# Molecular recognition of PraB by a helical minibinder

The target is PraB, the protein activator of alkane oxidation from Pseudomonas: MNPYGTALKILALLGLGIWSLASSAFTPWGPFTATGPLTVKYNPALPAATCTLTVHGLANGGVAQLHAATIGGANPICSTVAAQGLPWGWQPTSATAVNFSGMSIRIGTVTCGTGATVLATSWSNAGNSLSASSQPLGGCTLQSLTLTTSPALTLP

The starting design is a 93-residue minibinder: DRKYNAYEILMVLLVFQKELNEKNGGSKDDLAKQFDFLVEFLEELSKKGDKFSADEILKSFEEFYKEKGKKKFSEEYKKSFYEFIEKYLKENQ

The predicted pose of the binder on its target:
């Protein structure tokens, strides 16, 4: 049995974990609200729906957990939209990139996203904002999302 | 006699159903099911043409409701439907 091979694999796994924790972290810690437009194409025969998403979260330990979400907006379709699978997560991967994990909404009874969903998002310290461009959201397409935080969060 | 495309029909019917749902104390889940029902109706209606008058919409919706085992629309419901469509379109023109 090769003890050097086993120790090397353990060190490599620990090294990857340590590097990830040191990359970027949301500050300050504490509760926050984020709000902004969400546009989803959920039915190929209908125009994409634009609604206002409001989330409530806690920044802690460098990440954020979103424990509540509401969807509204002037488009009547938005009254049929509900958040599912809370809590959702924001995990920074750099000073300008955040993985938005677990996002799931229901439009009517159509589900967009699952607990396994990870959206690739951009972060702007200048805007205190998270944004995403066109990408899959389960069986739907997220066309755009912009959420601005209050109070401001930063990624150093 | 104004004619409407599928999206206009969906918006009008959804606003009407939302108001009715609120009046009757319905839940958000009830409205979500009504929305899916409206989308199904519009998929079937779209097979018959691209644009429809208010009279054609009501007649087709009543027939679709009958096919799904729903009660026939009352005269009060039909009157409210026509009044709502006229109001909605004037406000959104």

The site centres on a short target helix running from Pro76 to Thr80. Around it lie a loop bearing Leu46 and Pro47, the loop residues Val81 and Ala82, and a stretch from Arg106 to Thr109. The binder meets this surface with its first two helices.

All structures and binding effects described here are predicted by computation, and none has been measured. Each mutant is made from the best design so far, called the reference, and compared with it.

## The second helix and its contacts

Phe35→Tyr adds a hydroxyl to a binder ring that lies against the target's Tyr42, Ile77, Thr80 and Gly108. Computed against the reference, the mutation is strongly negative for binding. The mutant has no reliable bound arrangement. A likely explanation is that the hydroxyl enters a snug, partly nonpolar space, giving up water without finding a hydrogen-bond partner. Phe35 stays.

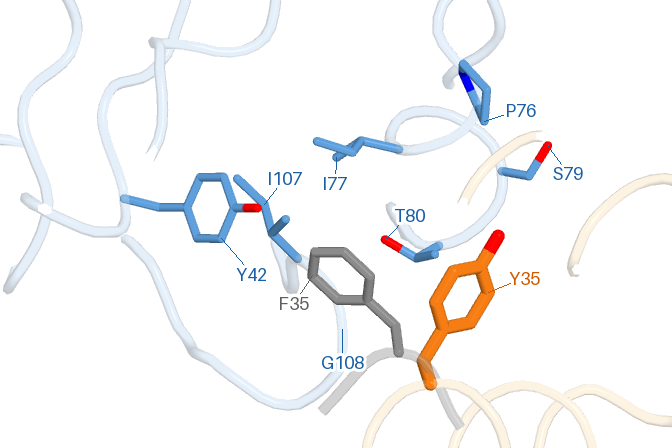
Phe35→Tyr is overlaid on the reference pose near target Tyr42, Ile77, Thr80 and Gly108, with the old side chain gray, the new one orange and target residues blue. In every panel, a dashed line is a polar contact in that particular model; a bond that most other predictions lack is treated as absent in the text.

Lys28→Asp and Val39→Thr come together. The binder's Lys28 hydrogen-bonds to the backbone of target Ser79 and Val81 and rests against Val81 and Ala82, while its Val39 meets target Leu46. Computationally, the double mutant binds far less favorably than the reference, and it is set aside. Its placement is uncertain. Aspartate cannot donate lysine's hydrogen bonds, and threonine makes a hydrophobic contact more polar, so either could be responsible.

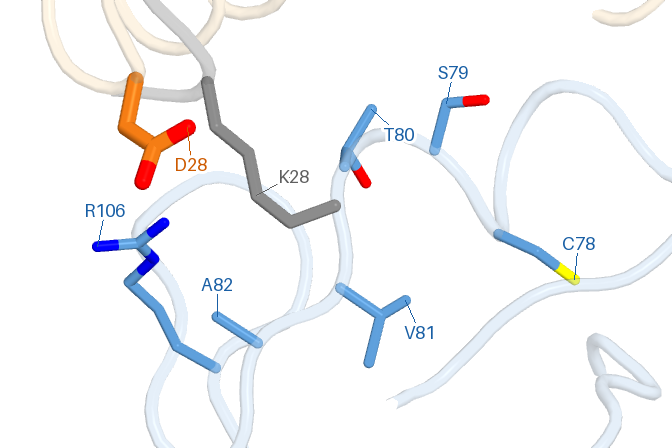
Lys28→Asp is overlaid on the reference pose beside target Ser79, Val81 and Ala82.

Glu43→His alters a binder residue that only grazes target Asn43. Its predicted effect is to leave affinity about unchanged. Histidine makes no lasting contact with the target, suggesting that this position is too peripheral for the exchange to matter. The reference keeps Glu43.

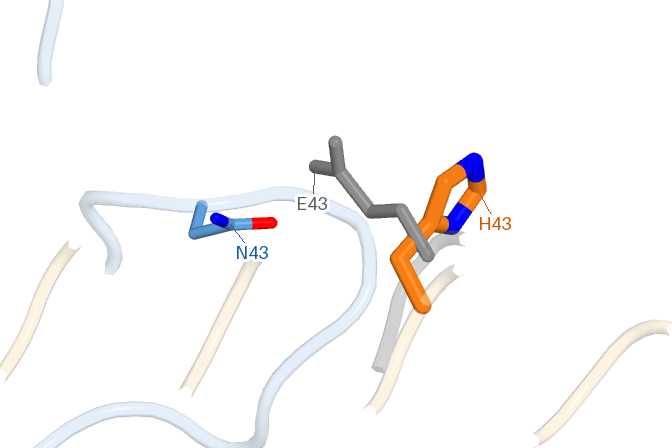
Binder Glu43→His is shown with target Asn43.

Val39→Tyr enlarges the binder side chain that sits against target Leu46. With tyrosine installed, the design is expected to be a far inferior binder. No dependable complex emerges, plausibly because a space suited to valine cannot hold a phenol ring. Val39 is retained.

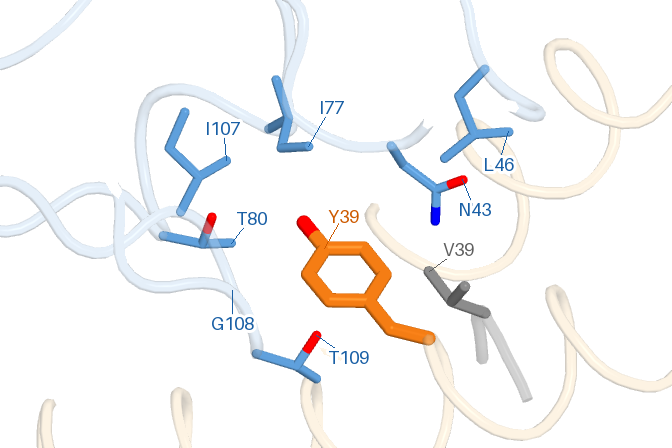
Val39→Tyr is shown among target Asn43, Leu46, Ile77 and Gly108.

## The first helix and the polar rim

Lys18→Glu reverses the charge of a binder residue that lies along target Ser79 and hydrogen-bonds to it. Relative to the reference, the computed effect on binding is strongly negative, and Lys18 stays. The mutant cannot be placed with confidence. The shorter, negatively charged side chain may suit this edge of the target helix poorly, although there are no new contacts from which to judge.

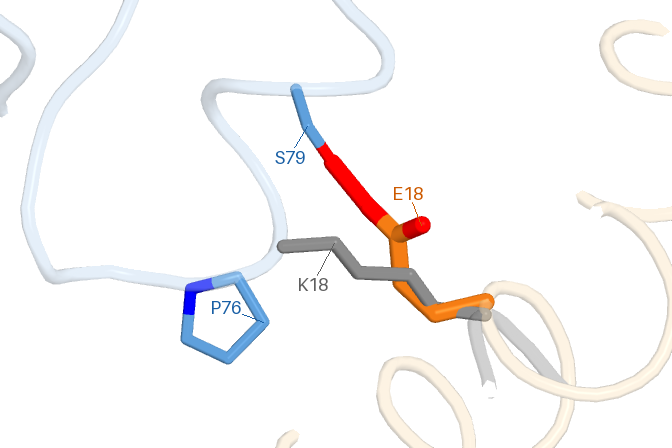
Lys18→Glu is shown beside target Pro76 and Ser79.

Ile9→Thr changes a residue of the binder's first helix that has no persistent contact with PraB. Computationally, this mutant binds more favorably than the reference. Threonine does not engage the target either, so the contacts leave the gain unexplained; an indirect effect on the binder's own packing is possible. The Thr9 mutant becomes the reference.

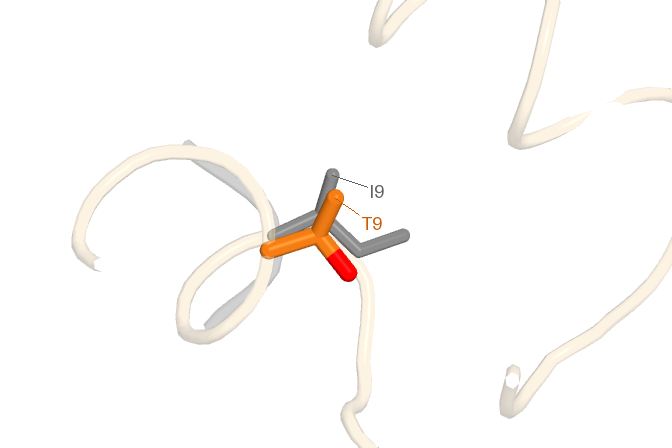
Ile9→Thr is shown with no target residue close enough to draw.

Tyr7→Leu removes a binder ring that rests on target Pro47. The predicted consequence is a large drop in affinity. Leucine still reaches the proline, but binder Lys18 loses its hydrogen bond to target Ser79, and binder Leu31 parts from target Thr80. Aromatic rings pair well with proline, and this one may help seat the whole binder. Tyr7 is kept.

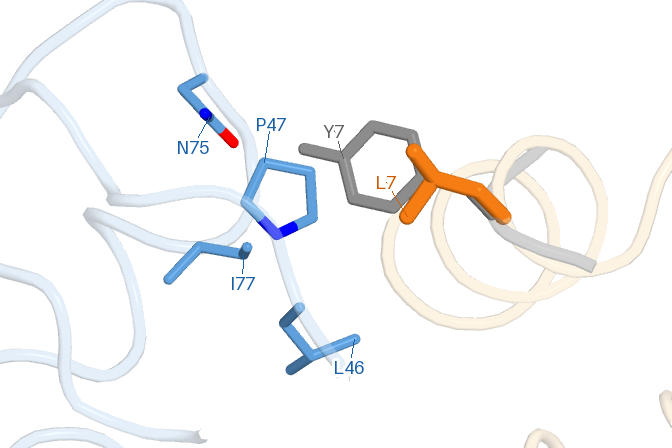
Tyr7→Leu is shown with target Leu46, Pro47, Asn75 and Ile77.

Leu14→Tyr is paired with Lys28→Gly. Binder Leu14 covers Pro76, Ile77 and Thr80 of the target helix, while binder Lys28 holds the target backbone at Ser79 and Val81. With both mutations installed, the design is predicted to be a much poorer binder and is dropped. It has no trustworthy docked position. Tyrosine may crowd the centre, and glycine both removes the lysine's contacts and tends to loosen helices; their effects cannot be separated.

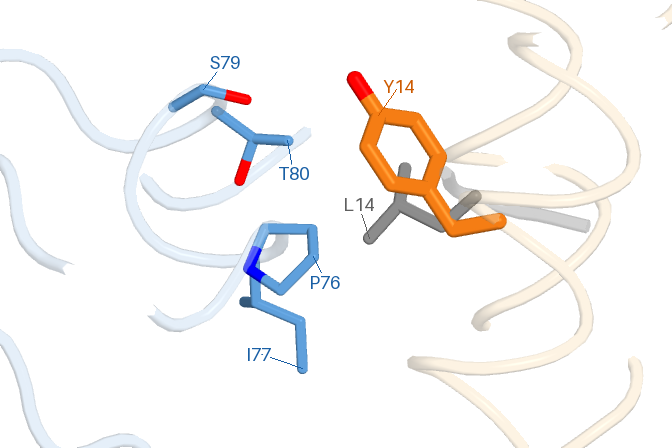
Leu14→Tyr is shown against target Pro76, Ile77, Ser79 and Thr80.

Lys18→Gln and Asp36→Glu alter polar contacts on both binder helices. Lys18 bonds to target Ser79, and Asp36 bonds to both the backbone and side chain of target Thr109. Computed against the reference, the pair is strongly negative for binding. Glutamine keeps the hydrogen bond to the serine but no longer packs against it, while glutamate stays on the threonine but loses the backbone bond. Lost charge or excess reach could each contribute. Neither mutation is kept.

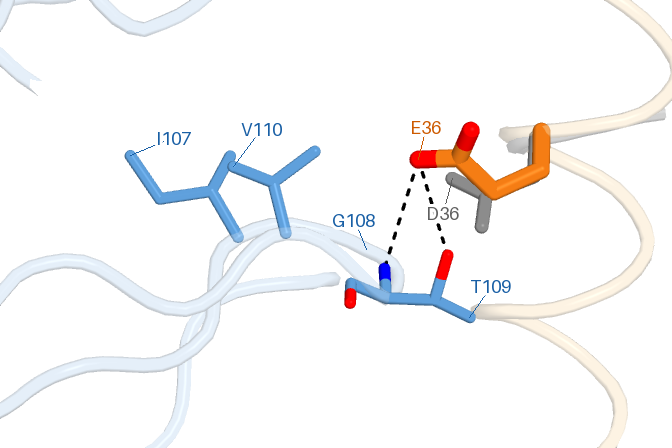
Asp36→Glu is shown near target Gly108, Thr109 and Val110.

Leu10→Tyr places an aromatic ring where the binder meets target Leu46. In the model, this mutant binds much less favorably than the reference. Its bound geometry is unresolved, but tyrosine is probably too bulky or too polar for this contact between leucines. Leu10 remains.

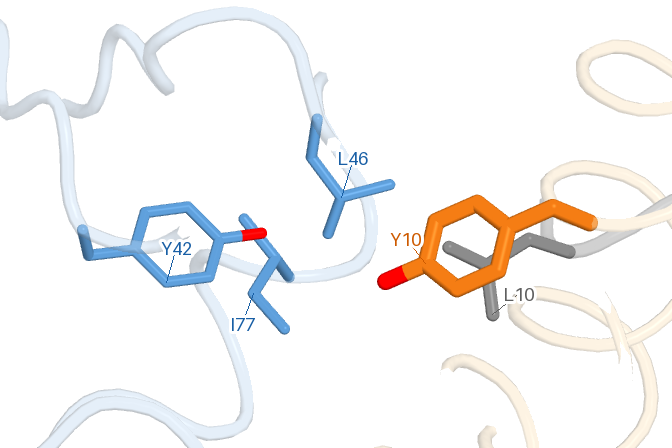
Leu10→Tyr is shown with target Tyr42, Leu46 and Ile77.

## Around the target helix and the Leu46 loop

Val15→Ser puts a small polar group where the binder rests against target Pro76. The predicted effect is to raise affinity. Serine only brushes the proline, and binder Lys18 loses its hydrogen bond to target Ser79, so the contacts offer no direct explanation. A smaller side chain might let the surfaces settle together more easily. Ser15 joins Thr9 in the reference.

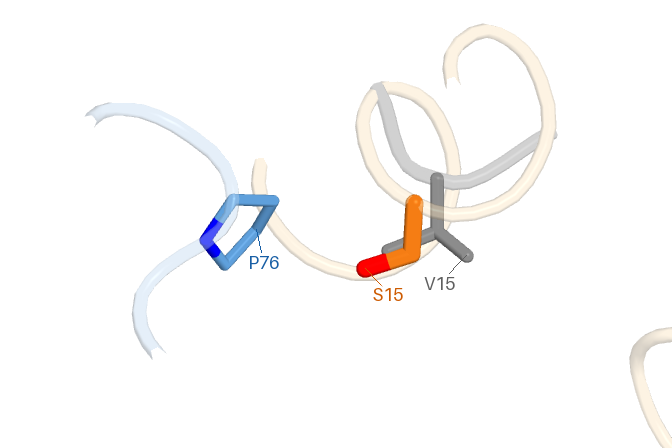
Val15→Ser is shown beside target Pro76.

Phe35→Leu and Leu42→Ile both lie in the binder's second helix. In the reference, Phe35 touches target Tyr42, Ile77 and Thr80, whereas binder Leu42 has no regular partner on PraB. With the pair installed, the design is expected to be a superior binder. Leu35 gives up target Tyr42 but keeps Ile77 and Thr80, binder Ile42 grazes target Leu46, and binder Lys18 regains its bond to target Ser79. The compact leucine may fit the target helix better, but neither mutation can be credited alone. Both are carried forward.

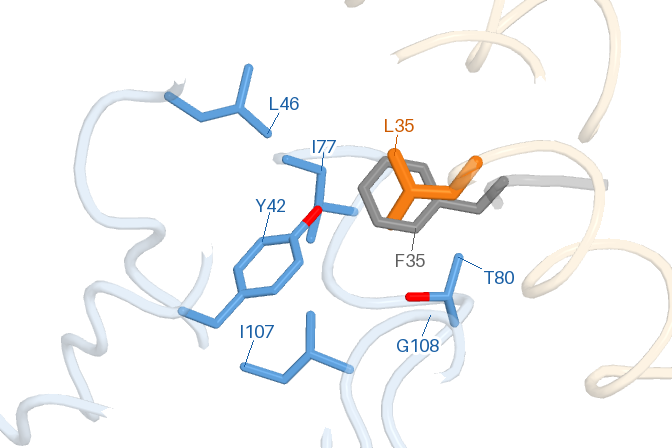
Phe35→Leu is shown among target Tyr42, Leu46, Ile77 and Thr80.

Leu10→Ile moves the branch point of the binder side chain facing target Leu46. Against the reference, the computed result is negative for binding. Isoleucine makes only glancing contact with its partner. Together with the tyrosine result, this suggests that the position depends on leucine's shape as well as its hydrophobicity. Leu10 is retained.

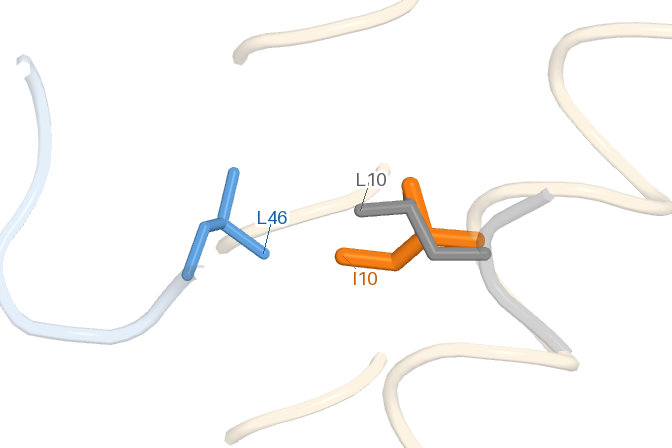
Leu10→Ile is shown opposite target Leu46.

## The third helix and the Ser79 edge

Tyr65→Arg introduces a charge in the binder's third helix, at a position without sustained target contact. Computationally, the mutant binds comparably to the reference. Arginine also stays clear of PraB, which probably accounts for the indifference. The reference is unchanged.

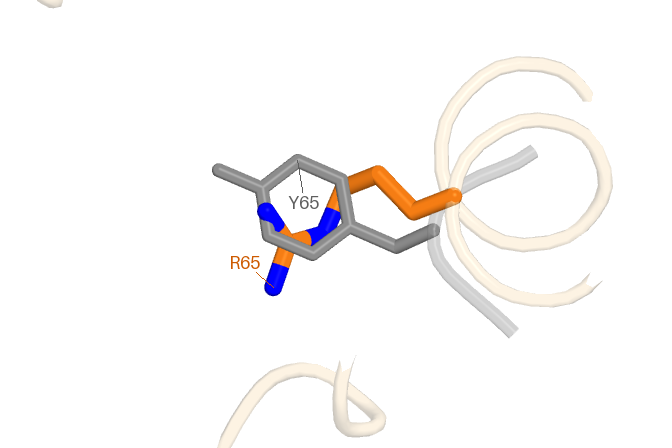
Tyr65→Arg is shown with no target residue near enough to appear.

Leu31→Asp puts a carboxylate where the binder covers target Ser79 and Thr80. The mutation is predicted to lower affinity sharply. Aspartate touches only the threonine, and binder Lys28 loses its own contact with that residue, although binder Leu35 now reaches target Ile107. The cost of partly burying a charge, together with the lost packing, likely outweighs this new contact. Leu31 stays.

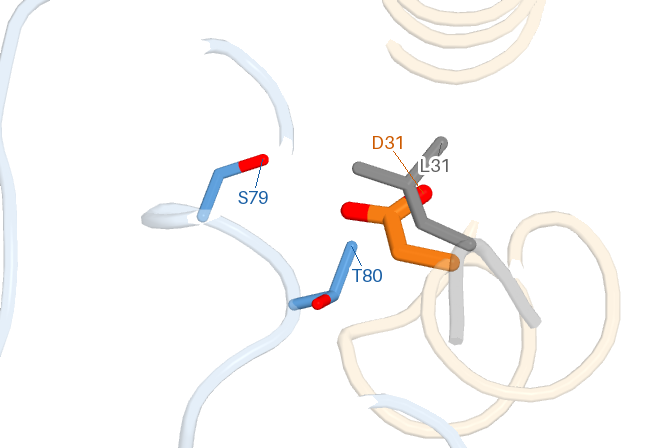
Leu31→Asp is shown against target Ser79 and Thr80.

Leu10→Ile is combined with Lys18→Leu, altering the binder's packing against target Leu46 and its hydrogen-bonded contact with target Ser79. With both installed, the design is predicted to be an inferior binder, and neither is adopted. Ile10 again only skims its partner, while Leu18 lies against the serine without a hydrogen bond. Because Leu10→Ile is unfavorable by itself, the decline cannot be assigned to the loss of lysine.

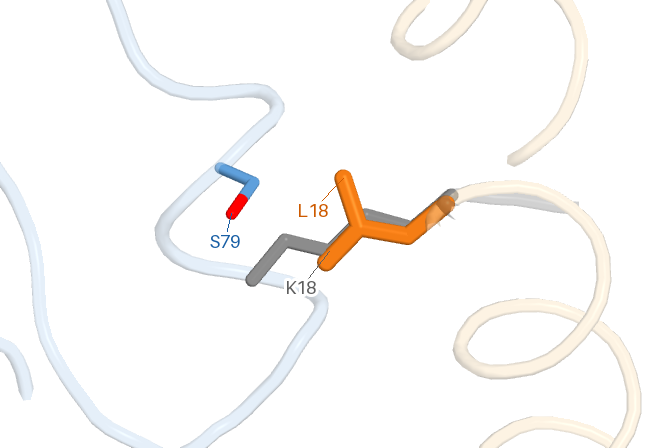
Lys18→Leu is shown beside target Ser79.

## The interface as a whole

The best design carries Ile9→Thr, Val15→Ser, Phe35→Leu and Leu42→Ile: DRKYNAYETLMVLLSFQKELNEKNGGSKDDLAKQLDFLVEFIEELSKKGDKFSADEILKSFEEFYKEKGKKKFSEEYKKSFYEFIEKYLKENQ

It is predicted to bind far better than the starting design, and its interface is modelled with confidence.

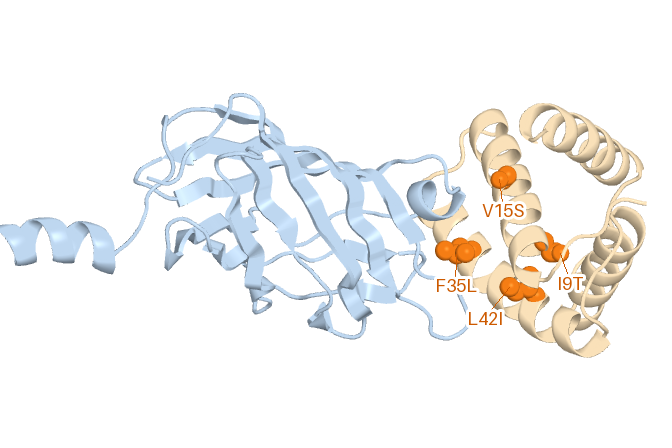
The final complex is shown with the target pale blue, the binder pale orange and the side chains that differ from the start as orange spheres.

The predictions favor a closely fitted, nonpolar centre. Binder Met11 and Leu14 cover target Pro76 and Ile77, while binder Leu31 and Leu35 meet at target Thr80. On the neighboring loop, target Leu46 is best matched by leucine at binder position 10. Tyrosine is preferred to leucine at binder position 7, where it rests on target Pro47 and, in the final design, hydrogen-bonds to target Asn75.

Around this centre, the favored design keeps its polar contacts. Binder Lys18 bonds to target Ser79, binder Lys28 to the target backbone at Ser79 and Val81, and binder Asp36 to target Thr109, while binder Asp29 forms a salt bridge with target Arg106. Lys28 and Asp36 are varied only in double mutants, and Asp29 is never varied, so their individual importance is less certain.

The predictions also favor serine at binder position 15, threonine at 9, and Leu35 together with Ile42. They disfavor tyrosine at binder positions 10, 35 and 39, and possibly 14, as well as isoleucine at 10 and a negative charge at 18 or 31.